# Nanobody side chains at a ferredoxin surface

A loop lysine offers a positive charge beside a mostly nonpolar helix on this target, a 4Fe-4S ferredoxin iron-sulfur binding domain protein from Synergistota. All structures here are models, so every effect on binding is a prediction rather than a measurement.

Target: MAKGRINVLEEYCKSCGLCVAACPVKVLRISEKINSRGHRPVEQFKEGCIGCAMCATSCPDAAIEVFKVVEG

Starting nanobody: QVQLVESGGGLVQAGGSLRLSCAASGNLASFYVMGWYRQTPGSQRELVATILRRKHGPAGNTNYVDSVKGRFTISGDNAKNTVYLQMSSLKPEDTAVYYCNLAGYDYEEHGLLDYWGQGTQVTVSS

Folding the sequences together gives this model.
């Protein structure tokens, strides 16, 4: 059961990889897409986000928003 | 390569405390995340705590699974390339093998660098 979800602002992402290393449940990777600035944005590639925001707080470009899943 | 050596596990009565240590050696990235995960037989490894590390500079953000918040503290010592997990108010359900993890990102290979220790047993008796 997922306790969180993320939204990647792909045009802000510069492919630094800090969020990939920071994710404690290891659900992020650098995608094969190319954004309009020439970078490959990060993506979530499997379920399991826990809403911890380590990815967002580690991102130097503020490219990730994190949301808690509300029960109910 | 990176090697991780855990220590500090053992047997403790409920309500007690232990401090786990994980020393990292080898060619470390400029930014990396160290953490503790635990596993009981028949289950997948689960997150306990992580801490962002810089090769030069202060430790960064920490994260904890809800079940240990307020009881466990992760910290680091840059001079020793070591992280600690201070465990207090231990409960029988904290019994598990605790594994140290170091994760980094390789810009040139565009991949996760993911290293694990051998694990240290923590047993909390009632």

Numbering runs sequentially along each chain, not by an antibody scheme. Each variant changes the nanobody and is compared with the working design, the best so far.

## Leu52Phe and Tyr105Phe

Q: Leu52 in CDR2 grazes target Ser58, while Tyr105 in CDR3 covers target Cys16, Gly17, Val20 and Ile30. What if both become phenylalanine?

A: Predicted affinity rises, and both changes are kept. Phe52 brushes target Leu18, and Phe105 retains the same partners. That nonpolar patch may suit a ring without a hydroxyl, though neither change is isolated.

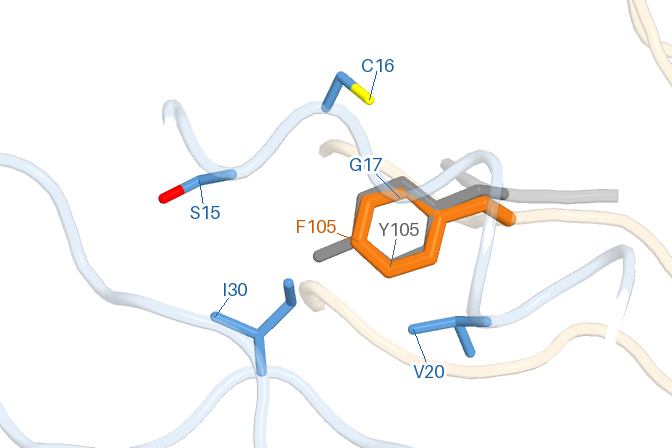
Tyr105Phe near target Cys16, Gly17, Val20 and Ile30, with the old side chain gray, the new orange and target residues blue. Each close-up shows one of several predicted models, with close polar atoms joined by dashes; the discussion ignores those that don't recur across predictions.

## Ala103Ile and Leu112Val

Q: In CDR3, Ala103 rests on target Ala21, and Leu112 on target Val20 and Lys26. How do branched replacements fare?

A: The result is a large predicted loss, with no reliable placement of the nanobody. Isoleucine may crowd the helix, or valine may fall short of it.

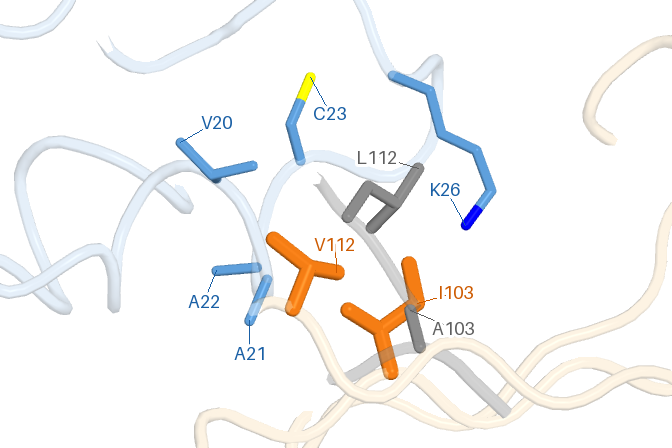
Ala103Ile and Leu112Val beside target Val20, Ala21 and Lys26.

## Tyr107Val and Asp114Glu

Q: CDR3's Tyr107 lies against target Cys16 and hydrogen-bonds to its backbone; Asp114 forms a salt bridge with target Lys26. What follows from shrinking one and lengthening the other?

A: The pair is predicted to be harmless but is not adopted. Val107 has no consistent partner, Glu114 only skims Lys26, and nanobody Trp116 leaves that lysine. Nanobody His110 gains contact with target Arg40, perhaps compensating.

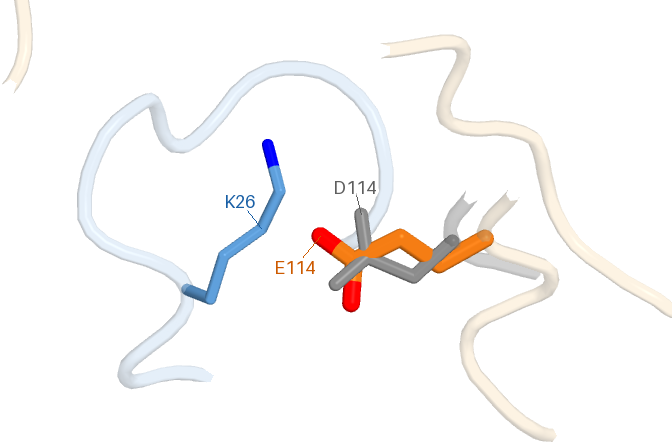
Asp114Glu beside target Lys26.

## Phe52Tyr and Phe105Tyr

Q: Phe52 brushes target Leu18, and Phe105 covers the patch around target Val20. What does a hydroxyl on each do?

A: This is predicted to impair binding. Tyr52 meets target Ala22 and Met54 and hydrogen-bonds to Ser58, but Tyr105 loses Val20 and Ile30. Packing against target Lys26 also thins, as does nanobody Val33's contact with the helix. The new bond apparently cannot offset this.

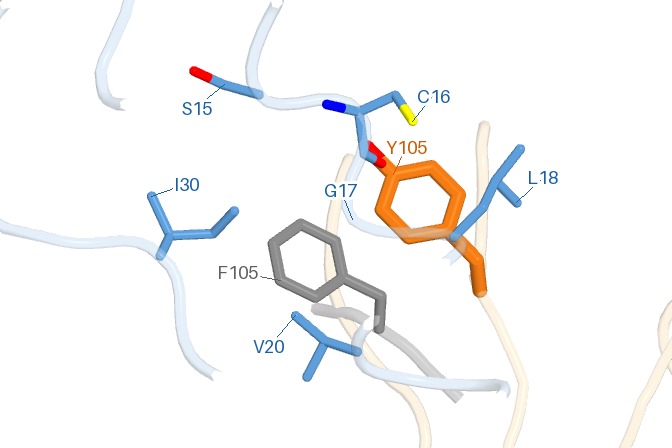
Phe105Tyr near target Cys16, Gly17, Val20 and Ile30.

## Gly104Asn and Leu112Phe

Q: Gly104 in CDR3 just reaches target Ala21, and Leu112 lies on target Val20 and Lys26. What happens when both grow?

A: Predicted affinity falls sharply, and the binding orientation becomes uncertain. Either side chain could be too bulky this close to the helix.

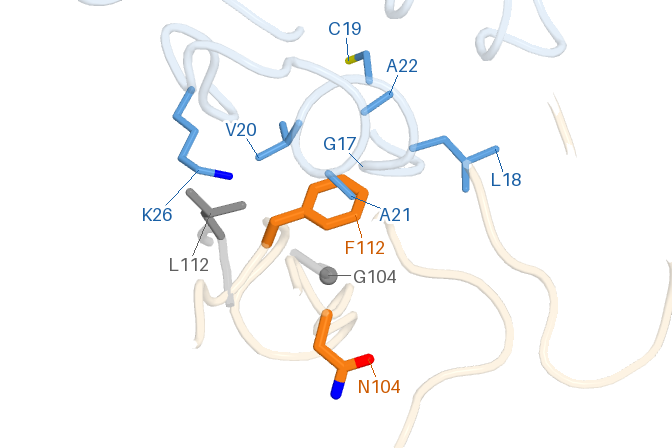
Gly104Asn and Leu112Phe, overlaid on the earlier pose, near target Val20, Ala21 and Lys26.

## Gly104Ala and Tyr107Arg

Q: Gly104 grazes target Ala21, and Tyr107 bonds to the backbone of target Cys16. How do alanine and arginine compare?

A: They bring a predicted gain and join the working design. Ala104 still grazes Ala21, while Arg107 only brushes Cys16, so the contacts do not explain it. Alanine might stiffen the loop.

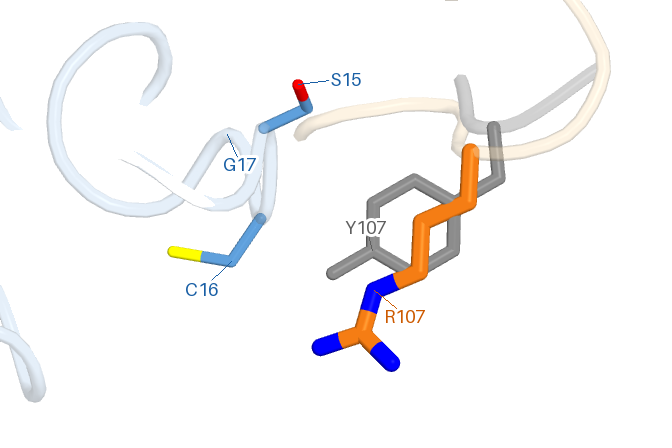
Tyr107Arg beside target Ser15, Cys16 and Gly17.

## Phe105Ser and Arg107Phe

Q: Phe105 spans target Cys16, Gly17, Val20 and Ile30, while Arg107 brushes Cys16. What if the ring moves to position 107?

A: The swap is predicted to be very harmful, leaving no dependable model of the complex. Serine probably cannot cover the nonpolar patch, though Phe107 may share the blame.

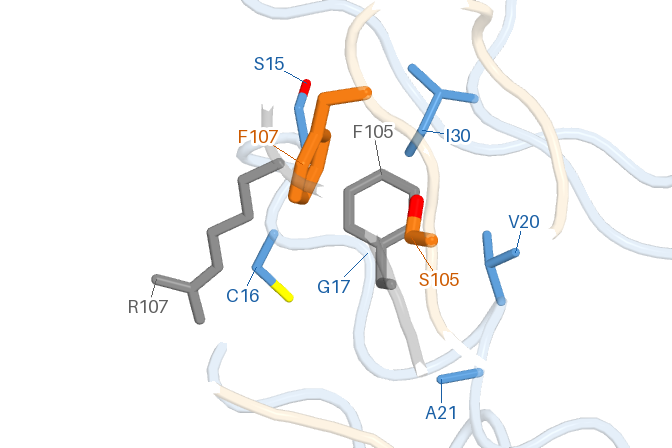
Phe105Ser and Arg107Phe near target Cys16, Gly17, Val20 and Ile30.

## Thr50Val and Gly111Arg

Q: Thr50 in CDR2 lightly touches target Pro24 and Met54; Gly111 in CDR3 has no regular partner. What do these changes bring?

A: They are predicted to improve binding, and both carry forward. Val50 settles on Pro24 and nanobody Arg107 on target Cys16. Arg111 finds no lasting contact, so any contribution from it is probably indirect.

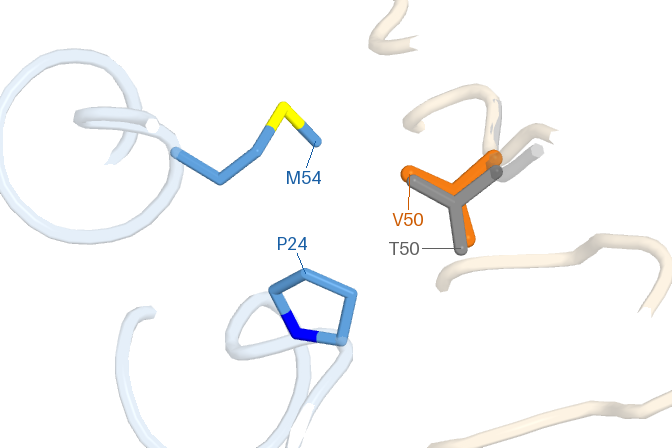
Thr50Val beside target Pro24 and Met54.

## Phe105Tyr and Asp114Trp

Q: Phe105 covers the patch around target Val20, and Asp114 pairs with target Lys26. What is the effect of tyrosine and tryptophan?

A: A large predicted loss follows, with no settled binding mode. Tryptophan removes the complementary charge and adds considerable bulk, a plausible cause, although the tyrosine could contribute.

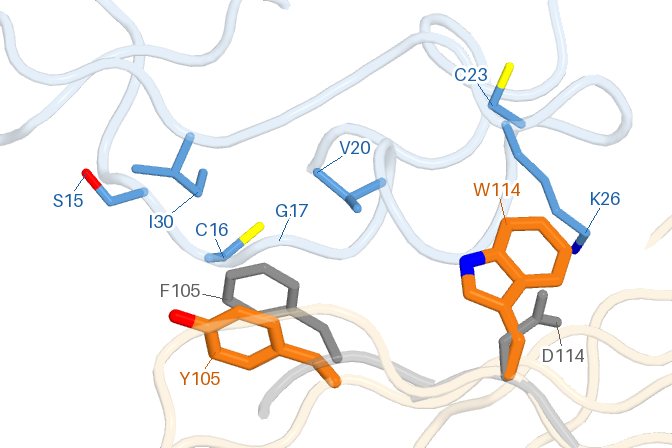
Phe105Tyr and Asp114Trp, overlaid on the earlier pose, near target Val20, Lys26 and Ile30.

## Phe52Leu and Phe105Tyr

Q: Phe52 now rests on target Ala22 and Ser58, and Phe105 on its usual patch. What if both revert?

A: Predicted affinity holds about level, and the phenylalanines stay. Leu52 skims target Met54 and Ser58, Tyr105 loses Cys16, and Leu112 leaves Lys26. Possibly in compensation, nanobody Phe31 reaches target Ala21 and nanobody Asp66 pairs with target Lys3. Tyrosine at 105 thus seems tolerable here.

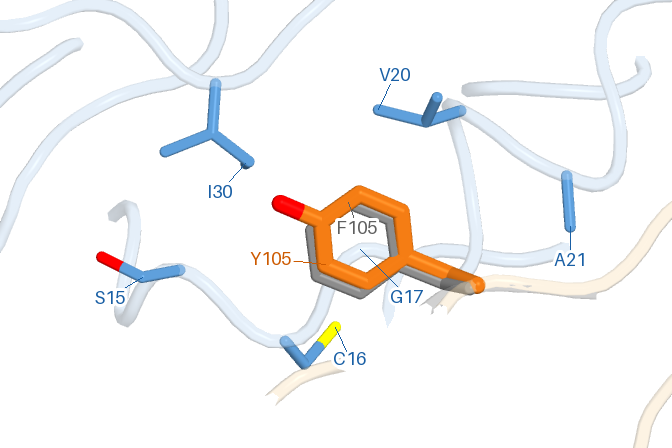
Phe105Tyr near target Cys16, Gly17, Val20 and Ile30.

## Phe105Pro and Asp114Leu

Q: Phe105 lies across target Gly17 and Val20, while Asp114 balances target Lys26. How do proline and leucine fare?

A: They are predicted to impair binding severely, and the complex cannot be modeled with confidence. Losing the ring and the salt bridge together is a likely cause; proline may also distort CDR3.

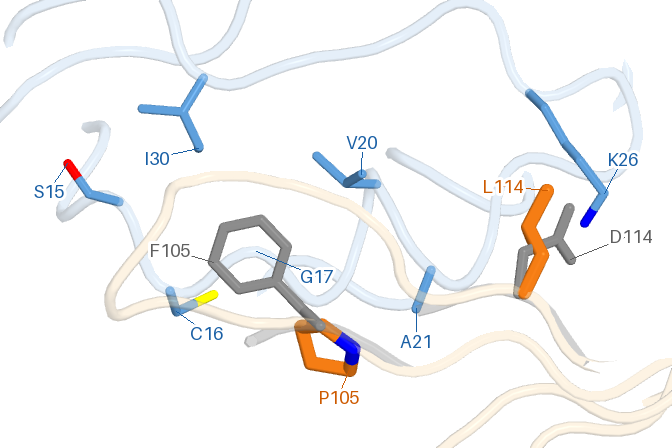
Phe105Pro and Asp114Leu, overlaid on the earlier pose, near target Gly17, Val20 and Lys26.

## Asn101Ala and Ala103Tyr

Q: Asn101 in CDR3 hydrogen-bonds to target Lys26, and Ala103 sits on target Ala21. What if one shrinks and the other grows?

A: Predicted affinity drops steeply, and no convincing arrangement emerges. Alanine cannot supply the hydrogen bond, and tyrosine may not fit against the helix.

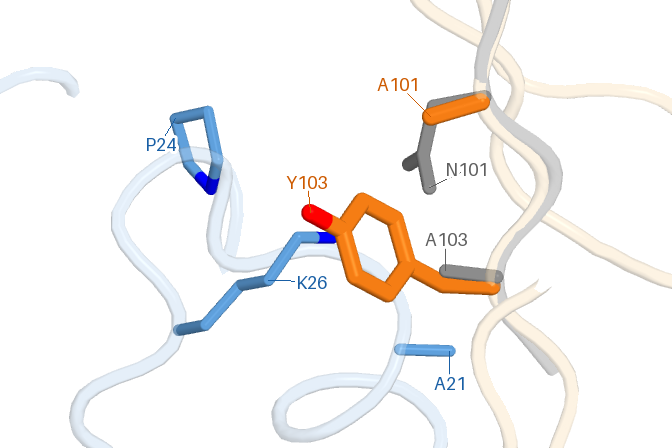
Asn101Ala and Ala103Tyr, overlaid on the earlier pose, near target Ala21, Pro24 and Lys26.

## Val33Gly and Val50Thr

Q: Val33 in CDR1 contacts target Ala21 and Ala22, and Val50 contacts target Pro24. What comes of replacing both valines?

A: The pair is predicted to be helpful and enters the working design. Gly33 forms a backbone-to-backbone hydrogen bond with Ala21, and Thr50 keeps Pro24. Nanobody Phe31 gains target Gly17 and Ala21, and Phe52 gains Leu18, while Arg107 and His110 lose Cys16 and Arg40, respectively. Removing the side chain at 33 probably lets the helix approach more closely.

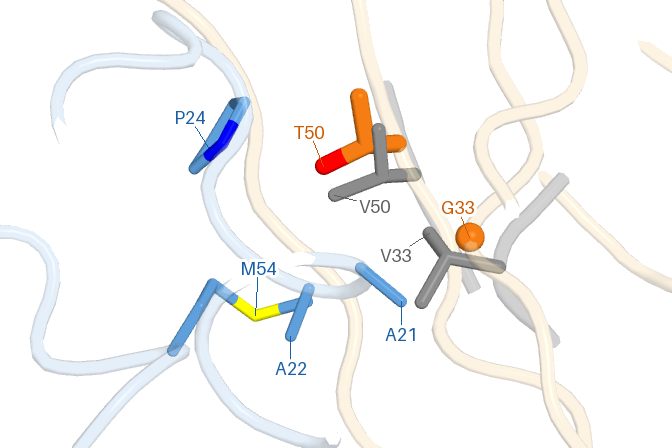
Val33Gly and Val50Thr near target Ala21, Ala22 and Pro24.

## Tyr32Ile and Ala103Thr

Q: Tyr32 in CDR1 grazes target Ala21, while Ala103 now lightly touches Ala21 and Lys26. What do isoleucine and threonine do?

A: They produce a large predicted loss and an unresolved binding position. Threonine may crowd the helix, or Tyr32 may be needed to shape its loop.

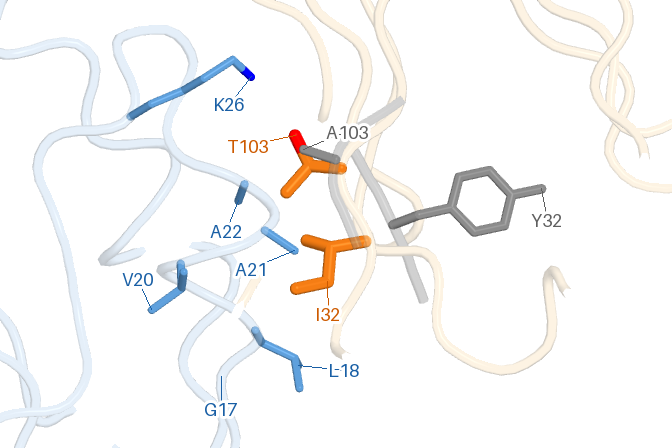
Tyr32Ile and Ala103Thr, overlaid on the earlier pose, near target Ala21 and Lys26.

## Gly33Glu and Asp114Glu

Q: Gly33 bonds to the backbone of target Ala21, and Asp114 pairs with target Lys26. How does glutamate serve at both?

A: It is predicted to be strongly harmful, with no trustworthy placement. Since Glu114 was tolerated in an earlier pair, the likelier cause is a long, charged side chain at 33 facing the nonpolar helix.

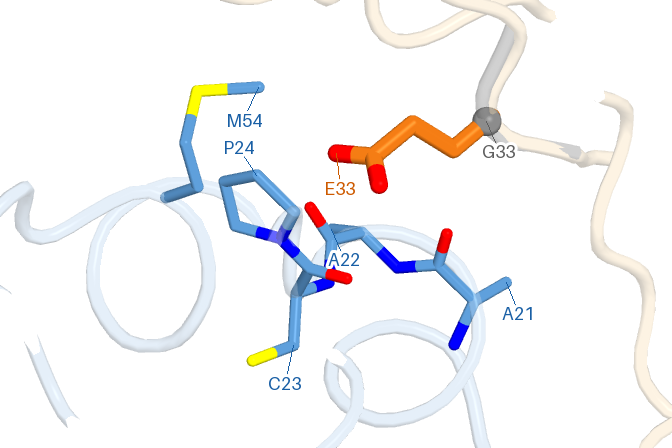
Gly33Glu, overlaid on the earlier pose, near target Ala21, Ala22 and Pro24.

## Ile51Leu and Asn101Leu

Q: Ile51 in CDR2 skims target Met54, and Asn101 hydrogen-bonds to target Lys26. What if both become leucine?

A: Predicted affinity falls far, and the docking becomes unreliable. Leucine resembles asparagine in size but cannot accept the lysine's hydrogen bond, which may matter more than the conservative change at 51.

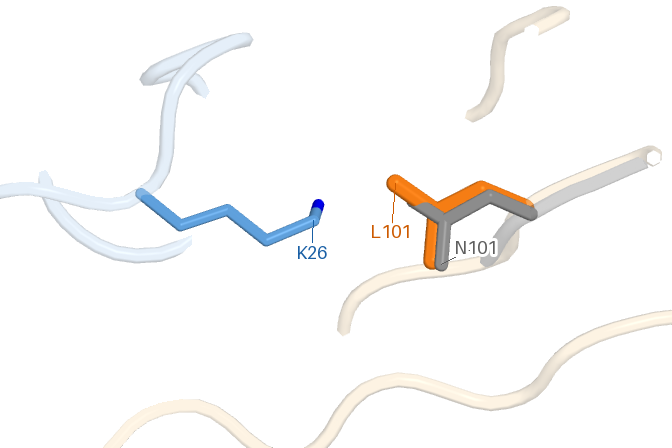
Asn101Leu, overlaid on the earlier pose, beside target Lys26.

## Asn101Trp and Phe105Tyr

Q: Asn101 bonds to target Lys26, and Phe105 covers the patch around target Val20. How do larger aromatics compare?

A: The outcome is a large predicted loss, without a well-defined complex. Tyr105 has been tolerated before, so suspicion falls on tryptophan displacing the lysine's polar partner.

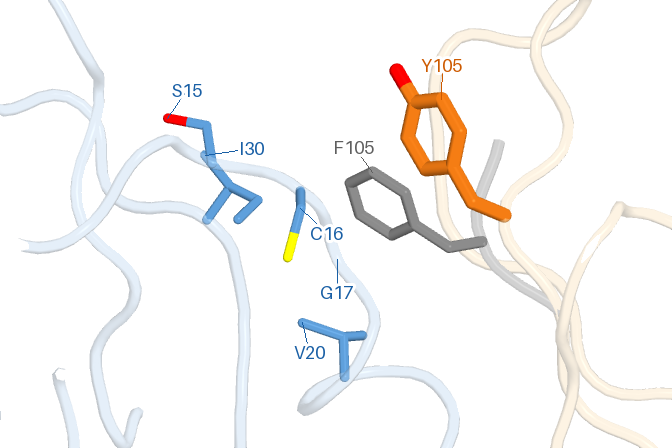
Phe105Tyr, overlaid on the earlier pose, near target Cys16, Gly17, Val20 and Ile30.

## What the target wants

The best design carries Val33Gly, Leu52Phe, Gly104Ala, Tyr105Phe, Tyr107Arg and Gly111Arg. Its interface is modeled confidently, with a large predicted gain over the start.

Final nanobody: QVQLVESGGGLVQAGGSLRLSCAASGNLASFYGMGWYRQTPGSQRELVATIFRRKHGPAGNTNYVDSVKGRFTISGDNAKNTVYLQMSSLKPEDTAVYYCNLAAFDREEHRLLDYWGQGTQVTVSS

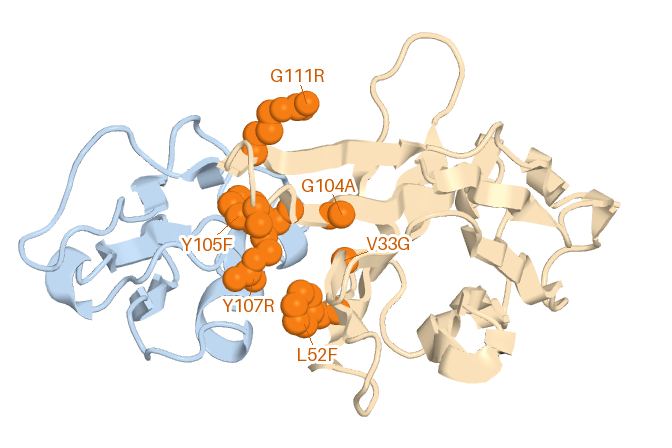
The final complex, with the target pale blue, the nanobody pale orange and side chains differing from the start as orange spheres.

The predictions favor polar partners for target Lys26: nanobody Asn101 for a hydrogen bond and Asp114 for a salt bridge, with Leu112 alongside. They favor an aromatic ring at nanobody position 105, over target Cys16, Gly17, Val20 and Ile30. Around target Ala21, they favor small nanobody residues, Gly33, Ala103 and Ala104, flanked by Phe31 and Phe52. Nanobody Tyr37, Leu47 and Thr50 hold target Pro24, while framework Asn61 and Asn63 meet target Met54.

The modeled results argue against enlarging position 103, placing glutamate at 33, resizing Leu112, removing the ring at 105, or giving Lys26 nonpolar partners at 101 or 114. Because every change came paired with another, each preference remains an inference.